# Nanobody swaps at the surface of a DUF3081 domain-containing protein

The binder covered a patch of β-strands on the target, a DUF3081 domain-containing protein, along with nearby loops and part of a helix. This surface mixed aromatic and aliphatic side chains with polar and acidic ones. The binder was a 120-residue nanobody, numbered sequentially along its chain rather than by an antibody scheme.

Target: MKHTLLRIANELNELILHSDARIECQFARHNDETFTVYLLHFDDRYELCISHLSISTNYSDEEAQEIYEQMKRVIAGEELINE

Starting nanobody: QVQLQESGGGLVQAGGSLRLSCAASGSIRRILEAGWYRQAPGKQRELVAHSEGPRSTEYADSVKGRFTISRDNAKNTVYLQMNSLKPEDTAVYYCNARIFGRNRESQDYWGQGTQVTVSS

Predicted structure:
């Protein structure tokens, strides 16, 4: 999962560079085995003008891929994050 | 900058319920993830519940079906609903959260803890 998560983070950063969406991507190490990618989306349509998605190294490949596909749609401006 | 404060602990009889609250205060933009941990005397702190959102929630096996973690993002508050309490649940309960601050930095914070005591 660690190098899969690194690949996802790199792809997200590339997508963010080509998007008009207000996005911040954070890659955080919590310990030797646990890493998380956070996608923060700033948009006035959210009640508090911010929402986020995350993928952690303890997620299954299926969960990670599903959230990654959602992240791509958010970056592309196709949907908001459901809270 | 940011402080986490637990409340709602106390003394309760076995079979009872408590609701713990963890209020985050200070320069906060967003709680990214949050969890509850507990520590009984002479034991290591253990995970009770952790949440990164409605779709990603984890519970210790010993509390599954009895405890529920939730949050209110508008109030920057995390909750732990504890039902069917047992004497084995007696511990100090700590809130932990990773918070995105107004300085655009994310950091982990711990609360001071709240005592839960379950009598038989």
């Amino acid at each position: 999962m660690k190098h899969t998560l690194l690949r996802i983070a790199n792809e997200l950063n590339e997508l963010i560079l080509h998007s008009d969406a207000r996005i911040e991507c954070q890659f955080a190490r919590h310990n030797d085995e646990t890493f998380t990618v956070y996608l923060l989306h700033f948009d006035d349509r959210y009640e508090l003008c911010i929402s986020h998605l995350s993928i952690s190294t303890n997620y299954s490949d299926e969960e990670a891929q599903e959230i990654y596909e959602q992240m791509k749609r958010v970056i592309a401006g196709e949907e908001l994050i459901n809270e | 900058q940011v402080q986490l404060q637990e409340s709602g602990g106390g003394l309760v009889q076995a079979g009872g319920s408590l609701r713990l609250s963890c209020a985050a205060s200070g320069s906060i933009r967003r709680i990214l993830e949050a969890g509850w941990y507990r520590q009984a005397p002479g034991k290591q702190r253990e995970l009770v519940a952790h949440s990164e959102g409605p779709r990603s929630t984890e519970y210790a096996d010993s509390v599954k079906g009895r405890f529920t973690i939730s949050r209110d993002n508008a109030k920057n508050t995390v909750y732990l609903q504890m039902n069917s309490l047992k004497p084995e649940d007696t511990a100090v309960y700590y809130c932990n959260a990773r918070i995105f601050g107004r300085n655009r930095e994310s950091q982990d914070y711990w609360g001071q803890g709240t005592q839960v005591t379950v009598s038989s």

All structures and effects described here were computational predictions, unverified by experiment. Each design was made from, and compared with, the best one so far, called the reference. Swapped residues always belong to the binder.

## CDR3 and CDR1 along the strands

The first design changed Asp108 to Tyr in CDR3, where the aspartate grazed target His30. Seemingly, its predicted affinity was far lower than that of the reference. No reliable bound arrangement emerged, and so faint an original contact did not explain the loss.

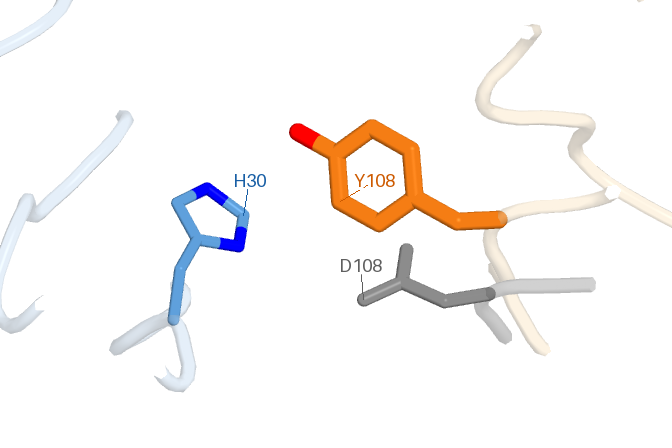
Asp108 to Tyr near target His30, with the old side chain in gray, the new one in orange and target residues in blue. Dashes in these pictures mark polar contacts in a single prediction; a bond that most other predictions lack is treated as absent in the text.

CDR1 Glu33 hydrogen-bonded to target Tyr38 and lay against it. With Glu33 to Trp, the design likely ranked far below the reference as a binder. It could not be placed with confidence. A bulky indole may have crowded the site, and could not accept the tyrosine's hydrogen bond as a carboxylate could.

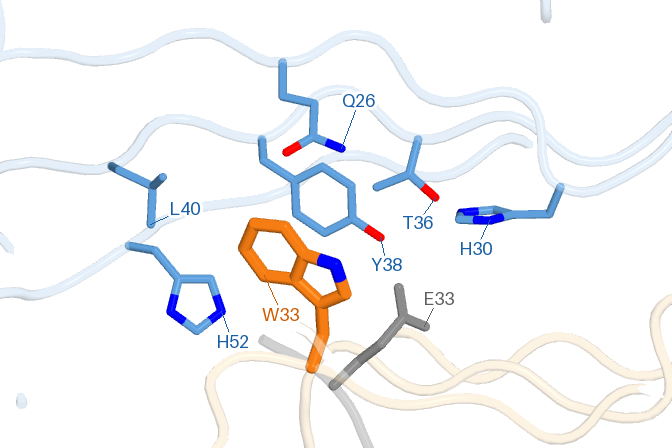
Glu33 to Trp, with target Gln26, His30, Tyr38 and His52.

Arg104 to His replaced a CDR3 residue that only brushed target Glu24, Gln26 and Phe42. The predicted effect was favorable, and this design became the reference. His104 hydrogen-bonded to Glu24 and rested against it and Phe42, suggesting that a compact polar ring suited this mixed site. Binder Arg29 also shifted from Phe42 to target Ile50 and the Leu48 backbone, while binder Leu32 and Asn73 lost contacts with Leu40 and Glu83, respectively.

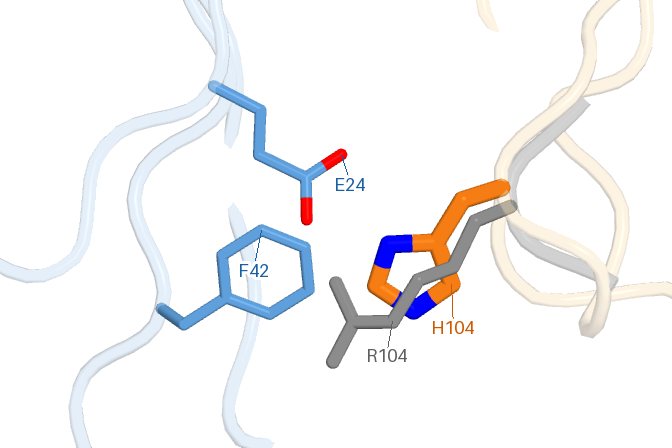
Arg104 to His beside target Glu24 and Phe42.

The next design combined Arg29 to Ser, Arg30 to Thr and Ser56 to Gly. Besides Arg29's contacts, Arg30 hydrogen-bonded to target His52 and the Ile50 backbone and lay along Ile50 and Ser51, while Ser56 met target Tyr59. Together, the swaps greatly weakened predicted binding. Thr30 still rested on Ile50, but Ser29 and Gly56 made only glancing contacts. Losing the arginines' hydrogen bonds was a plausible cause, though no swap was isolated.

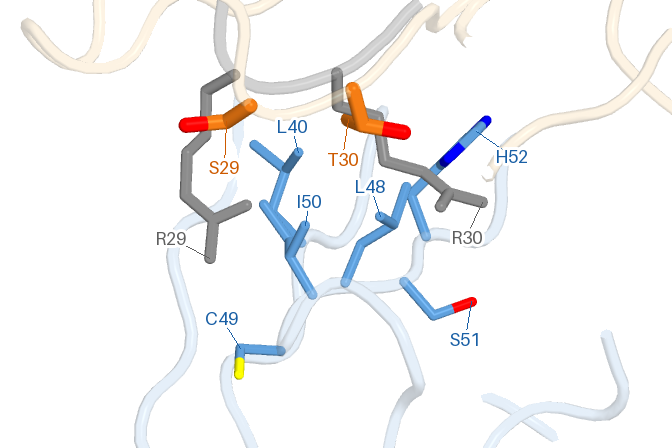
Arg29 to Ser and Arg30 to Thr, with target Leu48, Ile50, Ser51 and His52.

Leu32 sat against target Tyr38 and His52, and its backbone hydrogen-bonded to His52. Introduced into the reference, Leu32 to Ile produced a large loss in computed binding. No dependable complex was obtained. Since the two residues are similarly hydrophobic, shape probably mattered: branching next to the backbone may have disturbed the fit.

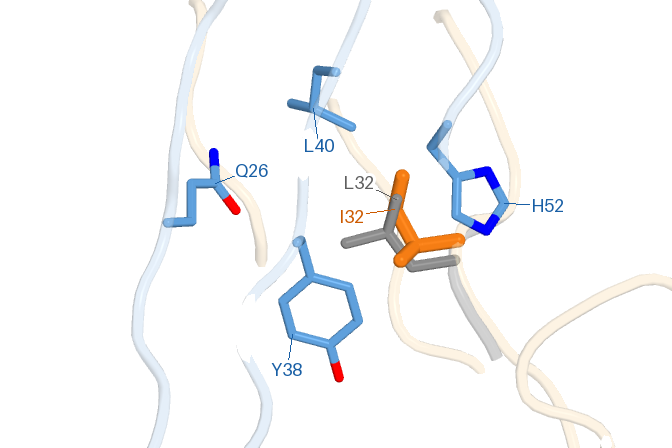
Leu32 to Ile among target Gln26, Tyr38, Leu40 and His52.

Arg30 to Lys, Ser56 to Thr and His104 to Leu together altered contacts with target Ile50 through His52, Tyr59, and Glu24 and Phe42, respectively. This design probably bound far less strongly, according to the prediction. Its position on the target was uncertain. Lysine kept the charge without arginine's spread of hydrogen-bond donors, but either accompanying swap could have caused the loss.

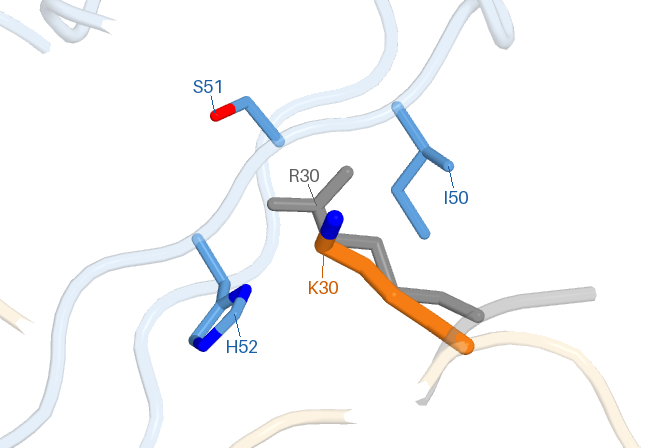
Arg30 to Lys beside target Ile50, Ser51 and His52.

Leu32 to Glu, at the contact with target Tyr38 and His52, was paired with Asp108 to Glu, at a position then lacking any steady contact. Predicted affinity appeared far lower than the reference's. No convincing pose was found. Burying a charge in place of leucine may have been costly, although the swap at 108 could not be excluded.

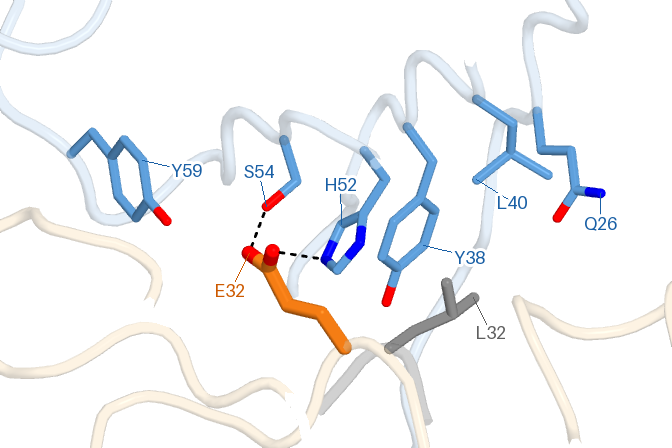
Leu32 to Glu, with target Tyr38, Leu40 and His52.

## The helix and the edges of the patch

Glu33 hydrogen-bonded to target Tyr38, and CDR2 Arg55 leaned on Ile67 in the target's helix. With Glu33 to Pro and Arg55 to Ala, the design likely ranked far below the reference. The binder found no settled placement. Proline would remove the hydrogen bond and constrain CDR1, but its effect was not separated from the alanine's.

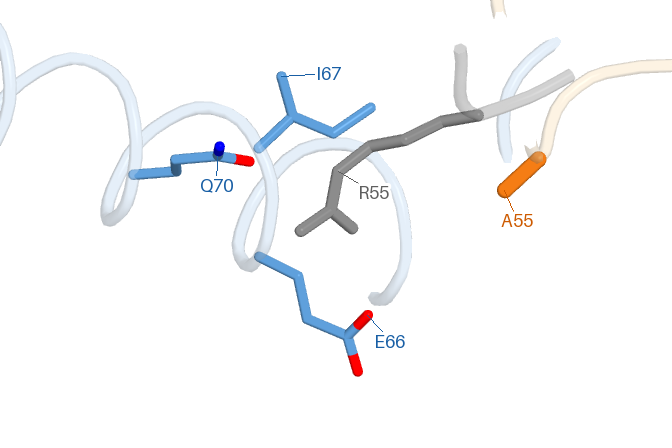
Arg55 to Ala, laid onto the earlier design's pose, with target Glu66, Ile67 and Gln70.

Arg29 to Thr shortened the side chain that bonded to the target's Leu48 backbone and lay on Ile50. The swap was predicted to be unfavorable. Thr29 kept the Ile50 contact but lost the hydrogen bond, presumably for lack of reach. Binder Asn73 regained its bond to target Glu83, which evidently did not compensate.

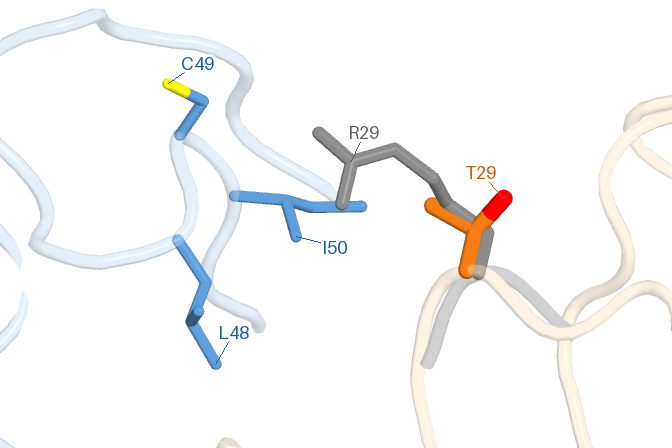
Arg29 to Thr beside target Leu48, Cys49 and Ile50.

Arg55 to Asn replaced the residue resting on target Ile67. It left predicted binding about unchanged, and the reference was kept. Asn55 made no lasting contact; binder Ser56 gained a hydrogen bond to target Tyr59, and binder Arg98 left target His30. Either the helix contact contributed little or these changes offset one another.

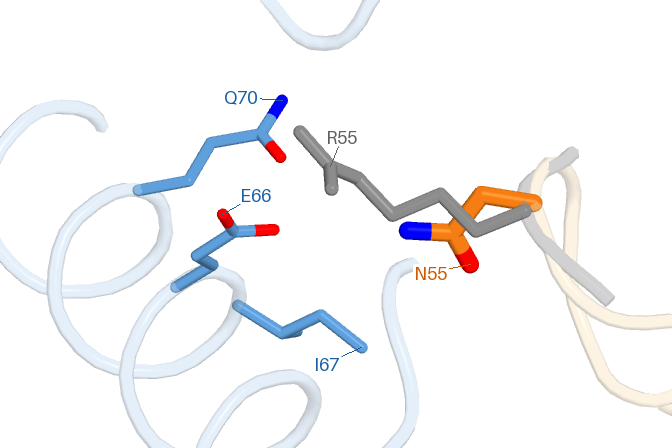
Arg55 to Asn near target Glu66, Ile67 and Gln70.

His104, which bonded to target Glu24 and touched Phe42, was then changed alone. Introduced into the reference, His104 to Leu produced a large predicted loss in binding. Leu104 scarcely reached Glu24, binder Arg29 lost target Leu48 and Ile50, and binder Arg98 lost His30. Hydrophobicity apparently could not replace the polar ring, and this swap might have sufficed to explain the earlier triple design containing it.

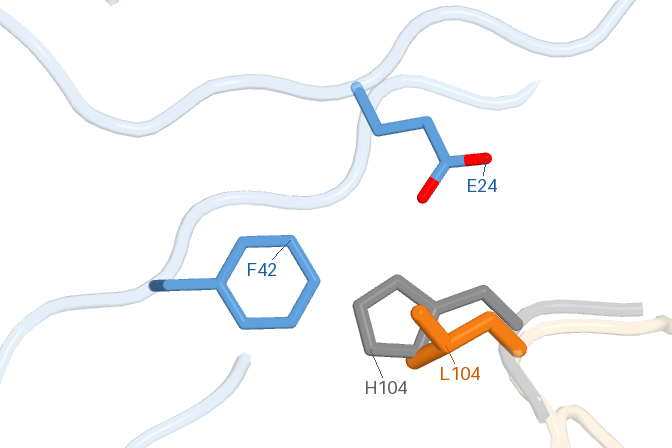
His104 to Leu beside target Glu24 and Phe42.

Arg55 to Lys and Ser56 to His changed the CDR2 residues touching target Ile67 and Tyr59. The design probably bound more strongly, as modelled, and became the reference. Lys55 merely skimmed target Glu63 and Gln70, His56 lay against Tyr59, and binder Asn73 again bonded to target Glu83. A ring may have suited the tyrosine better than serine did, but the pair was not tested separately.

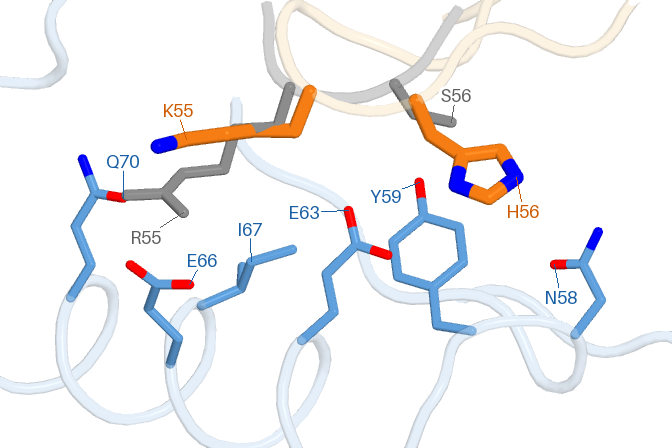
Arg55 to Lys and Ser56 to His, with target Tyr59, Glu63, Ile67 and Gln70.

## Across the sheet face

Arg102 to Tyr altered a CDR3 position with no consistent target contact. Seemingly, predicted affinity was about the same, and the swap was not retained. Tyr102 also stayed clear of the target, which probably explained the tolerance, though a few contacts shifted elsewhere.

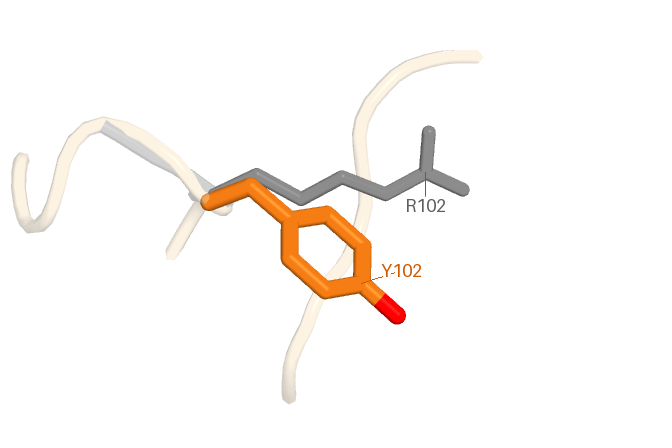
Arg102 to Tyr, with no target residue close enough to be drawn.

Another design combined Arg30 to Leu, Leu32 to Phe and Arg98 to Leu. Arg30 held target Ile50 through His52 and formed a salt bridge with Glu83, Leu32 met Tyr38 and His52, and Arg98 lay on His30 and Tyr38. With these swaps, the binder likely ranked far below the reference. No trustworthy complex resulted. Lost polar bonds at 30 and crowding at 32 were both plausible, but individual effects were unresolved.

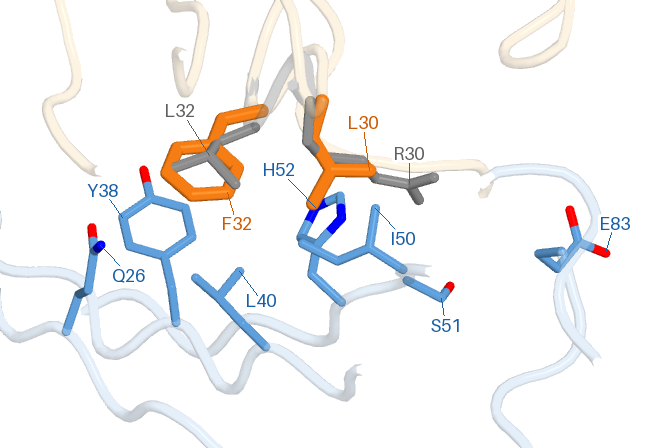
Arg30 to Leu and Leu32 to Phe, with target Tyr38, Ile50, His52 and Glu83.

Leu32 to Asp was tested alone at the site against target Tyr38 and His52. Its predicted effect was strongly unfavorable. The bound position was again indeterminate. A short, charged side chain probably could neither cover the rings nor tolerate burial, consistent with a need for both leucine's shape and its nonpolar character.

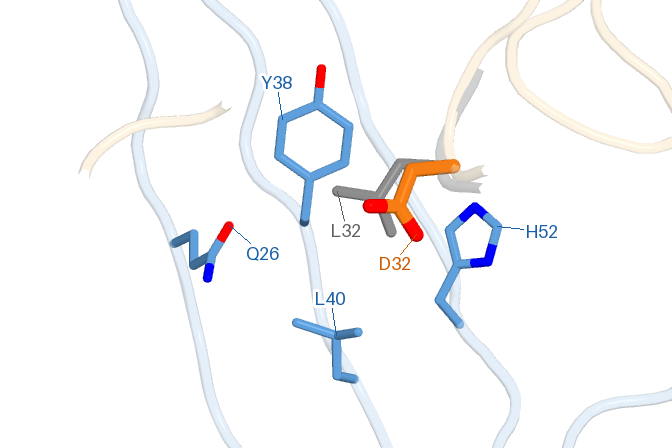
Leu32 to Asp, laid onto the earlier design's pose, with target Tyr38, Leu40 and His52.

Arg29 to Ala trimmed the side chain contacting target Ile50 and the Leu48 backbone. It weakened computed binding. Ala29 only grazed Ile50, and neighboring Arg30 lost its bond to the Ile50 backbone, although some packing was gained elsewhere. As with threonine, the likely deficit was a donor long enough to reach Leu48.

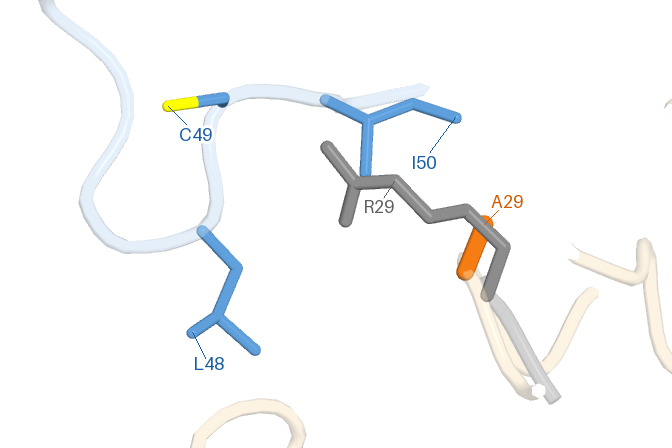
Arg29 to Ala beside target Leu48, Cys49 and Ile50.

Arg98 to Tyr, Gly101 to Leu and Gln107 to Glu were combined in CDR3, with only Arg98 in steady contact, against target His30 and Tyr38. Introduced into the reference, they produced a predicted gain in binding and were kept. Tyr98 met the same rings, while Leu101 and Glu107 made no persistent contact. Binder Glu33 regained packing on Tyr38, and binder Glu52 lost a bond to target Ser56. Aromatic packing may have helped, but so may changes in loop shape or charge.

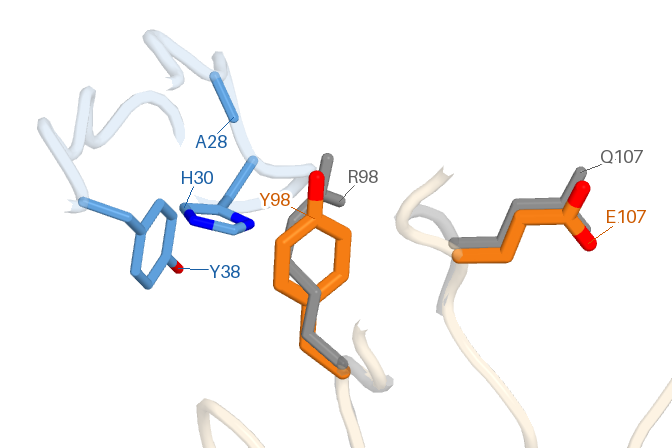
Arg98 to Tyr and Gln107 to Glu, with target Ala28, His30 and Tyr38.

## The interface as a whole

That design was the best overall, with a confidently modelled interface and far better predicted binding than the start. It carried Arg55 to Lys, Ser56 to His, Arg98 to Tyr, Gly101 to Leu, Arg104 to His and Gln107 to Glu.

Final nanobody: QVQLQESGGGLVQAGGSLRLSCAASGSIRRILEAGWYRQAPGKQRELVAHSEGPKHTEYADSVKGRFTISRDNAKNTVYLQMNSLKPEDTAVYYCNAYIFLRNHESEDYWGQGTQVTVSS

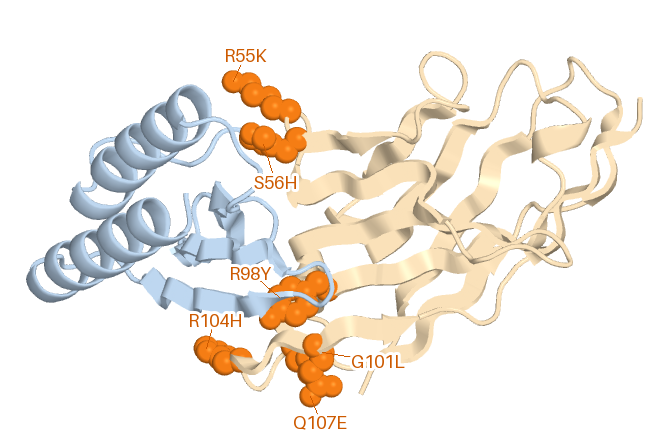
The final complex, with the target in pale blue, the binder in pale orange and side chains differing from the start as orange spheres.

In CDR1, the predictions favored a long hydrogen-bond donor at 29 for the target's Leu48 backbone, leucine specifically at 32 against Tyr38 and His52, and glutamate at 33 for Tyr38. Arg30 bonded to target Ile50, His52 and Glu83; every design replacing it fared poorly, though always with other swaps present.

In CDR3, they favored histidine at 104 for target Glu24. Phe100, never varied, covered target Leu40, Phe42 and Ile50. Support for rings at 98, against target His30 and Tyr38, and at CDR2 position 56, which finally met Tyr59, Glu63 and Ile67, came only from combined swaps. Positions 55 and 102 appeared tolerant.

The predictions argued against short side chains at 29, charge or altered branching at 32, tryptophan at 33, leucine at 104 and tyrosine at 108. Overall, they favored preserving CDR1's close fit and hydrogen bonds, with rings capable of polar contacts around it.